# Mutating an antibody Fv across the helical face of PatD

The antibody covered a largely helical surface of PatD, a heterocyst frequency control protein from an unclassified cyanobacterium. At its centre lay an exposed phenylalanine and a valine in the loop just beyond it. The lysine-bearing N-terminal helix bordered this patch on one side, and a later helix bordered it on the other.

Target sequence: MLPPTHQKTYEKFKQSLVKLMEWQSEGQFSPKWGRDLSQLLLKAQTIFQFEVLVLDNEQLPPDLAYVLQSCETEIHKQLRLLLMDAHYLQSARHPETIHNRIELFRDRLSRLINDCHQLLQ

Starting Fv: VH: EVQLVESGAEVVKPGASVKMSCKASGYTFTYGPVHWIKQTPGQGLEWIGAIYPGNGTTSYTQKFKVKATLTSDKSSSTAYMQLSSLTSEDSAVYFCARYDSSDDDFYFYWGQGTSVTVSS VL: DIVMTQSPASLTVSLGQRATISCRASKSLTIMDRIAVHWYQQRPGQPPKLLIYLLSNLASGVPARFNGSGSGTDFTLNIHPVEEEDAATYYCQHLPRYFSTFGSGTKLEIK

Predicted starting complex, target first:
């Protein structure tokens, strides 16, 4: 169980990803859609950078601190990969590659949301 | 609109303590941390730490763990920083700052700064 | 810890030309860590203002003539074309887990 401030901060981060997931499912692909996708994803990344990574884990039990360190590393990696997918989608032209990239993006985002959900239980 | 208004300039003697304030408005004070940054003329910016006003949880850079104490008052939406055992090296401008994660815009808001001068 | 070293300490550029400001990390940042680099602009008598976040993204209201980039140890802020209002001090920042490290600053003057 996370401390209250960690709980609240990770919930805020997770909700930014959930909002992104809901937004992306409602639109049609276009260059504007790709830019808007990138902007929402960058907002989630800024919550991660300016709020989640600011949390002090030094006083936590060693097992919990290790789990959080592993989660931070994985979240950072997945956000980077999501940003790369979004960047690719801004310039992609072929319908098949666009479809495949959107599928990869959705899968990655869904797994990231689920990982946050498991952490918050 | 997010605003951070800091307390006025302080001139203090070595060895004393000073407590400065940062009054927040335009957002829910407990939504995210308030950061504190030191600026020394000619030497740039140093992050001191942050406070999460909800529970008063704090994080500090190691250099400032003894020097600085961060607190907050939810009822007045005000964050505080106290600096102890002042020396001339503590003479600086101190900023509070807050990242705004609202859906419409992306900003990192700063107060106007509190100047602290430690003189004998 | 990572030390961020800025160069030059000051820079004078003609109106309309390109200003290039460098920030170097004391060790190579991994691909995943590079996104934690930010840039700030501070005009005299004002607080710093976030200019570029997450390596290369413009903060709200920042004009497109500002551009951030970098890899490995080397990070760059480019301003092209330089305008009069760009006279300011610029700071890079690496915001790692517990600690935030700023560069020493670069003063840009317009001639």
């Amino acid at each position: 169980m996370l401390p209250p401030t960690h709980q609240k901060t990770y919930e805020k981060f997770k909700q930014s990803l959930v909002k992104l997931m809901e937004w992306q499912s409602e639109g049609q692909f276009s260059p504007k859609w790709g830019r808007d996708l990138s902007q929402l994803l960058l907002k989630a990344q800024t919550i991660f950078q300016f709020e989640v990574l600011v949390l002090d884990n030094e006083q936590l039990p060693p097992d919990l601190a290790y789990v959080l360190q592993s989660c931070e590393t994985e979240i950072h990696k997945q956000l980077r990969l999501l940003l790369m997918d979004a960047h690719y989608l801004q310039s992609a032209r072929h319908p098949e590659t666009i479809h495949n990239r959107i599928e990869l993006f959705r899968d990655r985002l869904s797994r990231l949301i689920n990982d946050c959900h498991q952490l918050l239980q | 609109e997010v605003q951070l208004v800091e307390s006025g300039a302080e001139v203090v003697k070595p060895g004393a303590s000073v407590k400065m304030s940062c009054k927040a408005s335009g957002y829910t004070f407990t939504y995210g941390p308030v950061h504190w940054i030191k600026q020394t003329p000619g030497q740039g910016l140093e992050w001191i730490g942050a406070i999460y006003p909800g529970n008063g949880t704090t994080s500090y850079t190691q250099k400032f763990k003894v020097k600085a104490t961060l607190t907050s008052d939810k009822s007045s939406s005000t964050a505080y920083m106290q600096l102890s055992s002042l020396t001339s090296e503590d003479s600086a401008v101190y900023f509070c700052a807050r990242y705004d994660s609202s859906d419409d815009d992306f900003y990192f808001y700063w107060g106007q700064g509190t100047s602290v001068t430690v003189s004998s | 810890d990572i030390v961020m070293t800025q160069s030059p300490a000051s820079l004078t550029v003609s109106l309309g030309q390109r200003a290039t400001i460098s920030c170097r990390a004391s060790k190579s940042l991994t691909i995943m860590d590079r996104i934690a680099v930010h840039w700030y602009q501070q005009r005299p008598g004002q607080p710093p203002k976030l200019l570029i976040y997450l390596l290369s993204n413009l903060a709200s209201g920042v004009p497109a003539r500002f551009n951030g980039s970098g890899s490995g140890t080397d990070f760059t802020l480019n301003i092209h074309p330089v305008e009069e209002e760009d006279a300011a001090t610029y700071y890079c920042q690496h915001l790692p887990r517990y600690f935030s490290t700023f560069g020493s600053g670069t003063k840009l003057e317009i001639k």

Binder residues carry the prefix H: or L: for the heavy or light chain, and target residues have none. Numbering runs sequentially along each chain. Nothing here was measured: the structures were predicted, and every change in binding was a computed judgement of the modelled interface.

In the starting complex, H:Tyr99, H:Phe108, L:His38 and L:Leu95 surrounded Phe50. CDR-H2 lay across Thr5 and the loop containing Val54, while CDR-L1 reached His76 and Arg80. Each mutant was built on and compared with the reference, the best design up to that point.

## 1. L:Y53N

Predicted affinity fell sharply with L:Y53N, and the starting design remained the reference. Although a framework residue, L:Tyr53 had rested against Thr46. With asparagine there, the antibody could not be placed reliably on the target. The short amide probably lacked the reach and packing surface of the ring.

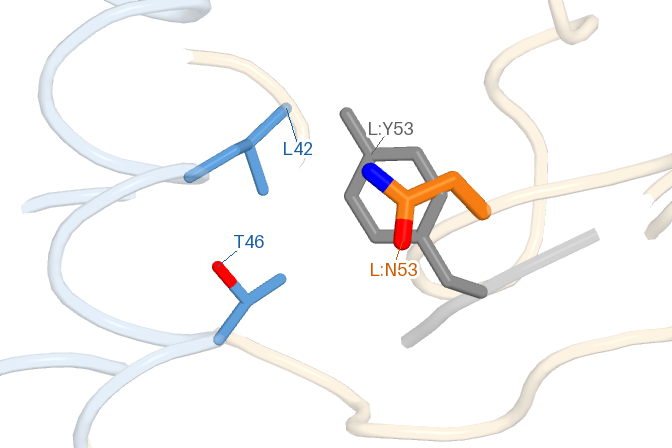
L:Y53N overlaid on the reference pose near Leu42 and Thr46, with the old side chain gray, the new one orange and target residues blue. Each close-up shows one of several predicted models, with close polar atoms joined by dashes; only those that persist from model to model count as bonds in the text.

## 2. H:G54L

Computed binding went up with H:G54L, and this mutant became the reference. The CDR-H2 glycine had made no consistent contact, whereas leucine packed against Lys8. A lysine offers several methylene groups beneath its charged tip, so it can make a good partner for an aliphatic side chain.

Elsewhere, L:Met32 met Thr73 and L:Tyr98 gained a hydrogen bond to Glu58, while H:His35 lost its bond to the Phe50 backbone and H:Tyr99 stopped packing against Thr46 and Ile47. Covering Lys8 was the simplest explanation for the net gain.

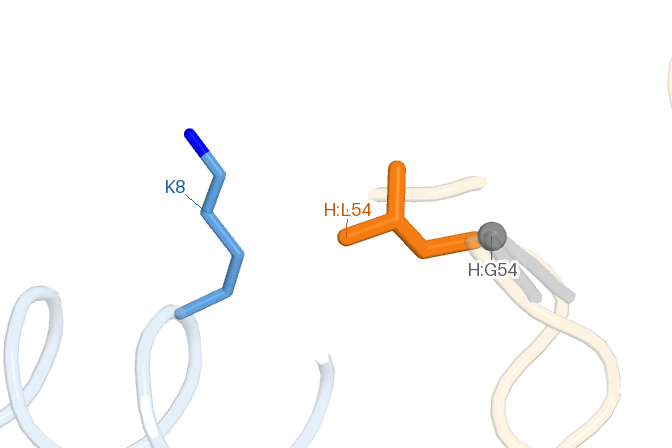
H:G54L beside target Lys8.

## 3. H:N55D

Next door, H:N55D increased predicted affinity and was carried forward with H:G54L. Asparagine had hydrogen-bonded to Thr5. Aspartate kept that interaction, added a bond to the Thr5 backbone and packed against Pro4 and Thr5. These residues begin a helix, where free backbone NH groups and the helix dipole tend to favor a negative charge, so the carboxylate may have served as a cap.

H:Leu54 also reached Pro4 and L:Ile35 met Gln45, although a few contacts disappeared, including the hydrogen bond from H:Thr57 to Thr5.

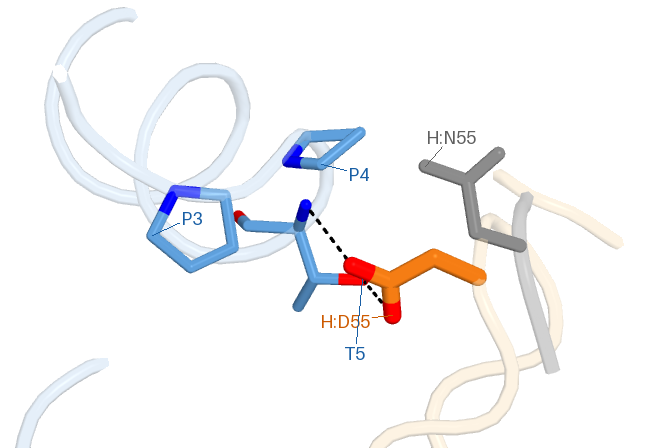
H:N55D with target Pro3, Pro4 and Thr5.

## 4. H:Y52Q

H:Y52Q sent computed binding down steeply and was discarded. The tyrosine had packed against Thr5, Val54 and Leu55 while hydrogen-bonding to the backbone of Glu51 and Leu55. Glutamine retained only the Thr5 contact, and nearby H:Ser59 lost its bond to the Asp56 backbone. A flexible amide apparently could not replace a rigid ring that bridged the first helix and the central loop.

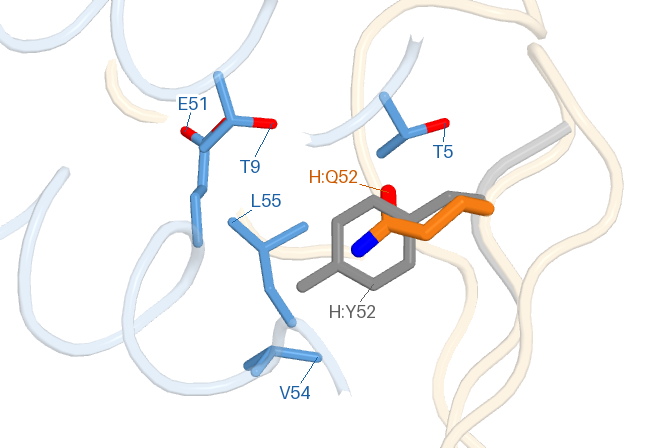
H:Y52Q among target Thr5, Thr9, Glu51, Val54 and Leu55.

## 5. L:L54E

A large decrease in predicted affinity followed L:L54E, so the leucine stayed. From CDR-L2 it had contacted Gln45, Thr46, Gln49 and Phe50, spanning adjacent turns of the central helix. The glutamate mutant gave no trustworthy binding orientation. Burying a carboxylate against these uncharged residues would probably cost hydration without offering a salt bridge in return.

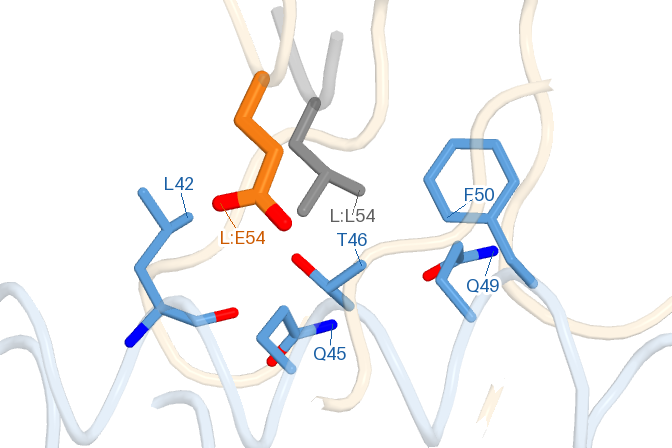
L:L54E overlaid on the reference pose, with target Leu42, Gln45, Thr46, Gln49 and Phe50.

## 6. H:A50F

With H:A50F, computed binding went down and the reference stood. Alanine had only grazed Val54. Phenylalanine packed against it, but H:Trp47 and H:Tyr52 both lost their contacts with that valine, and H:Tyr52 also lost its bond to the Leu55 backbone. The ring seemed to displace well-placed neighbours, a cost that a new bond from H:Ser59 to Asp56 did not repay.

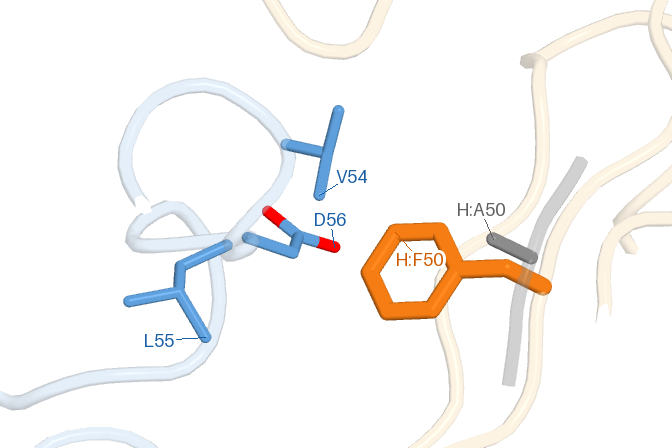
H:A50F next to target Val54, Leu55 and Asp56.

## 7. H:S101K

H:S101K greatly reduced predicted affinity and was not kept. This CDR-H3 serine had sat at the edge of contact with Lys43, Thr46 and Ile47. The lysine mutant yielded no dependable pose to inspect, but crowding by the longer side chain and repulsion from Lys43 were both plausible causes.

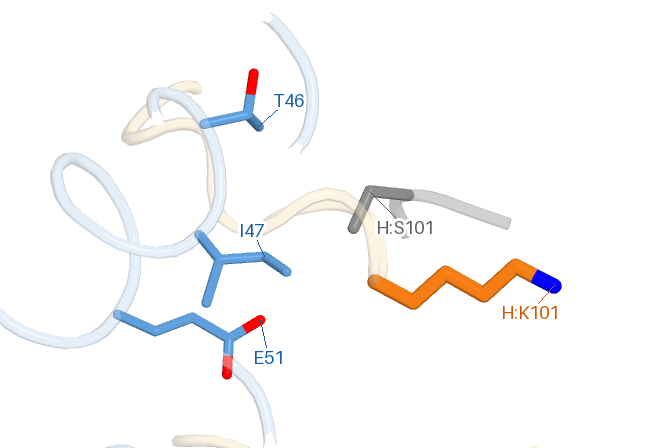
H:S101K overlaid on the reference pose near target Thr46, Ile47 and Glu51.

## 8. H:D103W

Predicted affinity decreased with H:D103W, leaving the reference unchanged. The aspartate had hydrogen-bonded to Lys43 through its own backbone. Tryptophan preserved that bond and added packing against Lys19 and Leu40. In the light chain, L:Tyr53 gained contact with Thr46, but L:Leu54 came away from Phe50. Extra contact at the rim may have been worth less than that central packing, or than a negative charge near two target lysines.

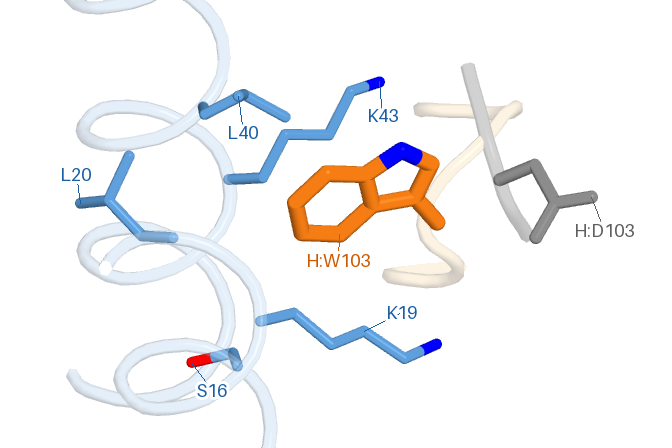
H:D103W with target Ser16, Lys19, Leu20, Leu40 and Lys43.

## 9. L:N57S

L:N57S lowered computed binding and was set aside. The CDR-L2 asparagine had packed against Leu42, which the shorter serine scarcely reached. L:Tyr53 also lost Leu42, and L:Ile35 lost Gln45. Uncovering this part of the helix probably outweighed the gains in CDR-H3, which included a salt bridge from H:Asp103 to Lys19.

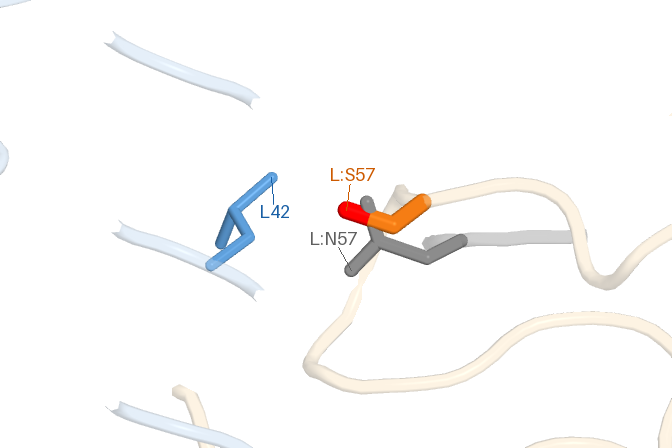
L:N57S beside target Leu42.

## 10. H:Y31L

Computed binding dropped far below the reference with H:Y31L, and the CDR-H1 tyrosine was retained. Both residues merely brushed Lys12 and Glu51, so local contacts did not explain the result. The antibody did shift on the target, however, bringing L:Arg34 near the like-charged Arg80 and breaking the bond from H:Ser59 to the Asp56 backbone. The tyrosine may have helped set the overall orientation.

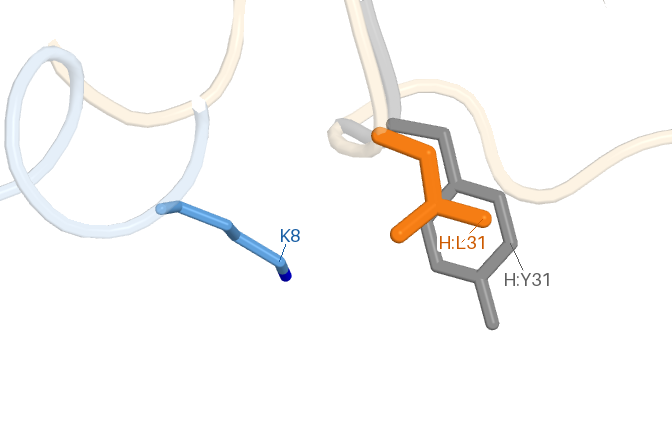
H:Y31L near target Lys8.

## 11. L:H38A

The truncation L:H38A decreased predicted affinity and was dropped. Histidine had formed part of the wall around Phe50, whereas alanine made no lasting target contact. L:Leu54 also exchanged its contacts with Gln49 and Phe50 for one with Leu42, suggesting that removing the imidazole loosened the surrounding pocket.

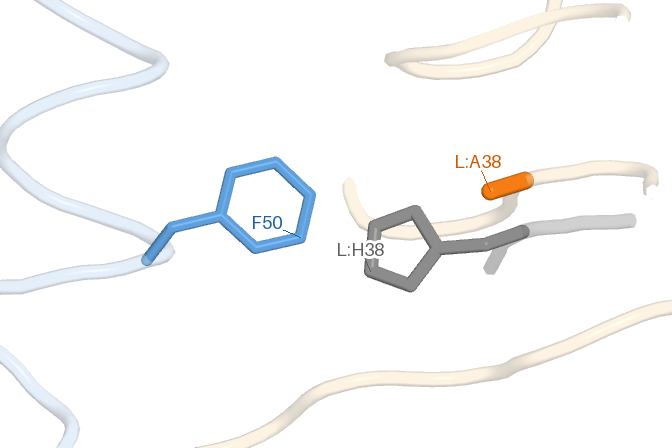
L:H38A with target Phe50.

## 12. H:F29S

H:F29S left computed binding essentially unchanged and was not adopted. Neither side chain made steady contact with PatD, which fitted the outcome. New contacts from H:Tyr99 to Thr46 and from H:Ser101 to Lys12 brought no clear benefit. A phenylalanine here usually supports CDR-H1 from within, so its removal could still matter for folding.

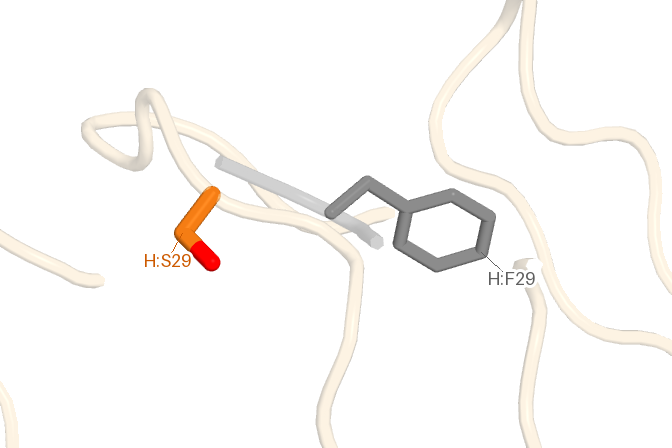
H:F29S with the reference overlaid on the mutant pose and no target residue close enough to draw.

## 13. L:L95Q

Predicted affinity increased with L:L95Q, which joined H:G54L and H:N55D in the reference. The CDR-L3 leucine had packed against Phe50 and bonded to Gln49 through its own backbone. Glutamine kept both interactions and added a side-chain hydrogen bond to the Gln49 backbone. Satisfying that polar group while still covering the ring probably explained the gain, despite the loss of contact between H:Trp47 and Val54.

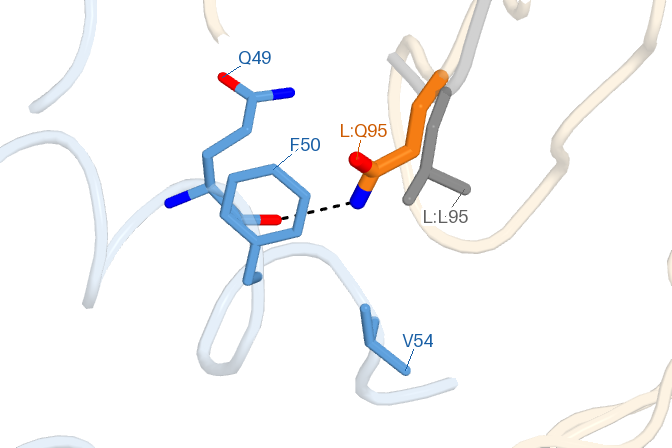
L:L95Q with target Gln49, Phe50 and Val54.

## 14. L:R97K

Computed binding held about level with L:R97K, so arginine remained. Both residues formed a salt bridge with Glu72. Lysine also bonded to the backbone of Leu53 and Leu55, but those bonds may have done little more than replace bonds to water. The shared positive charge appeared to be sufficient.

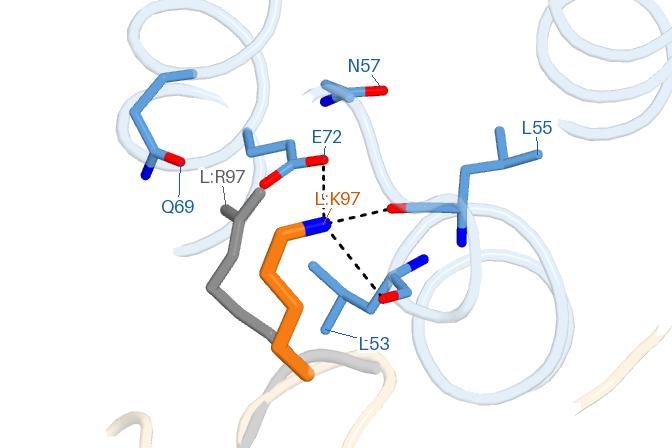
L:R97K among target Leu53, Leu55, Asn57, Gln69 and Glu72.

## 15. H:D55F

H:D55F brought predicted affinity down, and aspartate was kept. Phenylalanine still touched Pro4 but gave up the packing and both hydrogen bonds at Thr5. H:Leu54 lost Pro4 as well, although H:Thr57 recovered its bond to Thr5. Aspartate had thus outperformed both a neutral amide and an aromatic ring, consistent with a charged helix cap.

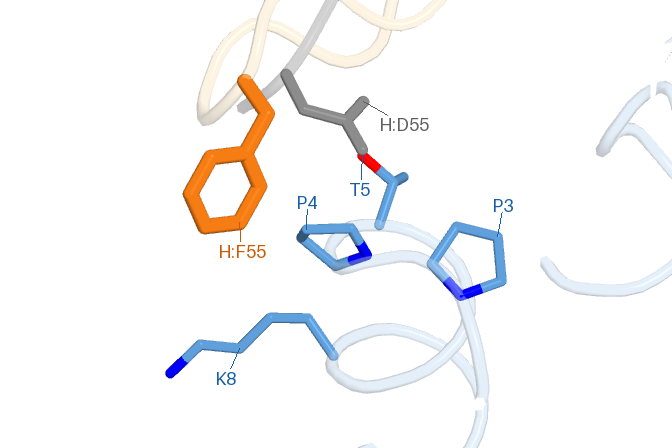
H:D55F with target Pro3, Pro4, Thr5 and Lys8.

## The final design and what PatD asks of a binder

The best design combined H:G54L, H:N55D and L:L95Q. Its computed binding was far above that of the starting Fv, and its interface was confidently predicted.

Final Fv: VH: EVQLVESGAEVVKPGASVKMSCKASGYTFTYGPVHWIKQTPGQGLEWIGAIYPLDGTTSYTQKFKVKATLTSDKSSSTAYMQLSSLTSEDSAVYFCARYDSSDDDFYFYWGQGTSVTVSS VL: DIVMTQSPASLTVSLGQRATISCRASKSLTIMDRIAVHWYQQRPGQPPKLLIYLLSNLASGVPARFNGSGSGTDFTLNIHPVEEEDAATYYCQHQPRYFSTFGSGTKLEIK

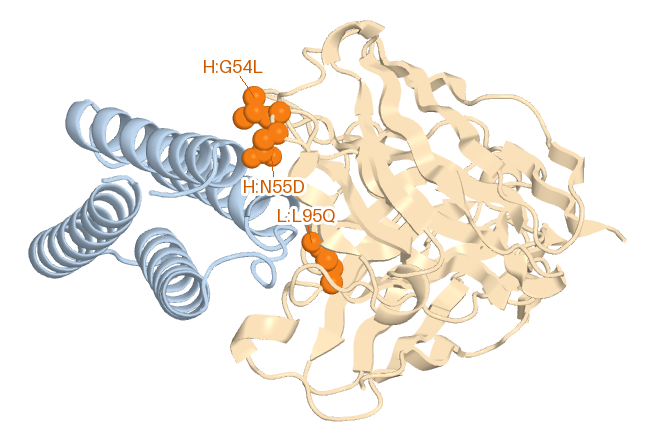
The final complex, with PatD pale blue, the Fv pale orange and the side chains introduced by H:G54L, H:N55D and L:L95Q as orange spheres.

The predictions favored enclosing Phe50 with rings, here H:Tyr99, H:Phe106, L:His38 and L:Tyr53, alongside L:Gln95, which could both pack and hydrogen-bond. Along the same helix, they preferred nonpolar L:Leu54 and enough length at L:Asn57 to reach Leu42. At the first helix they favored aliphatic H:Leu54 against Pro4 and Lys8, the H:Asp55 carboxylate at Thr5, and aromatic H:Tyr52 bridging to Val54 and Leu55. Salt bridges lined the edge, from H:Asp103 to Lys43, H:Lys65 to Glu58 and L:Arg97 to Glu72, where lysine served about equally well.

The same predictions argued against a bulky ring at H:Ala50 or H:Asp103, a long cation at H:Ser101, a negative charge at L:Leu54, and removing the rings of H:Tyr31, H:Tyr52, L:His38 or L:Tyr53. Predicted affinity rose where a new side chain added an interaction while preserving those its position already made.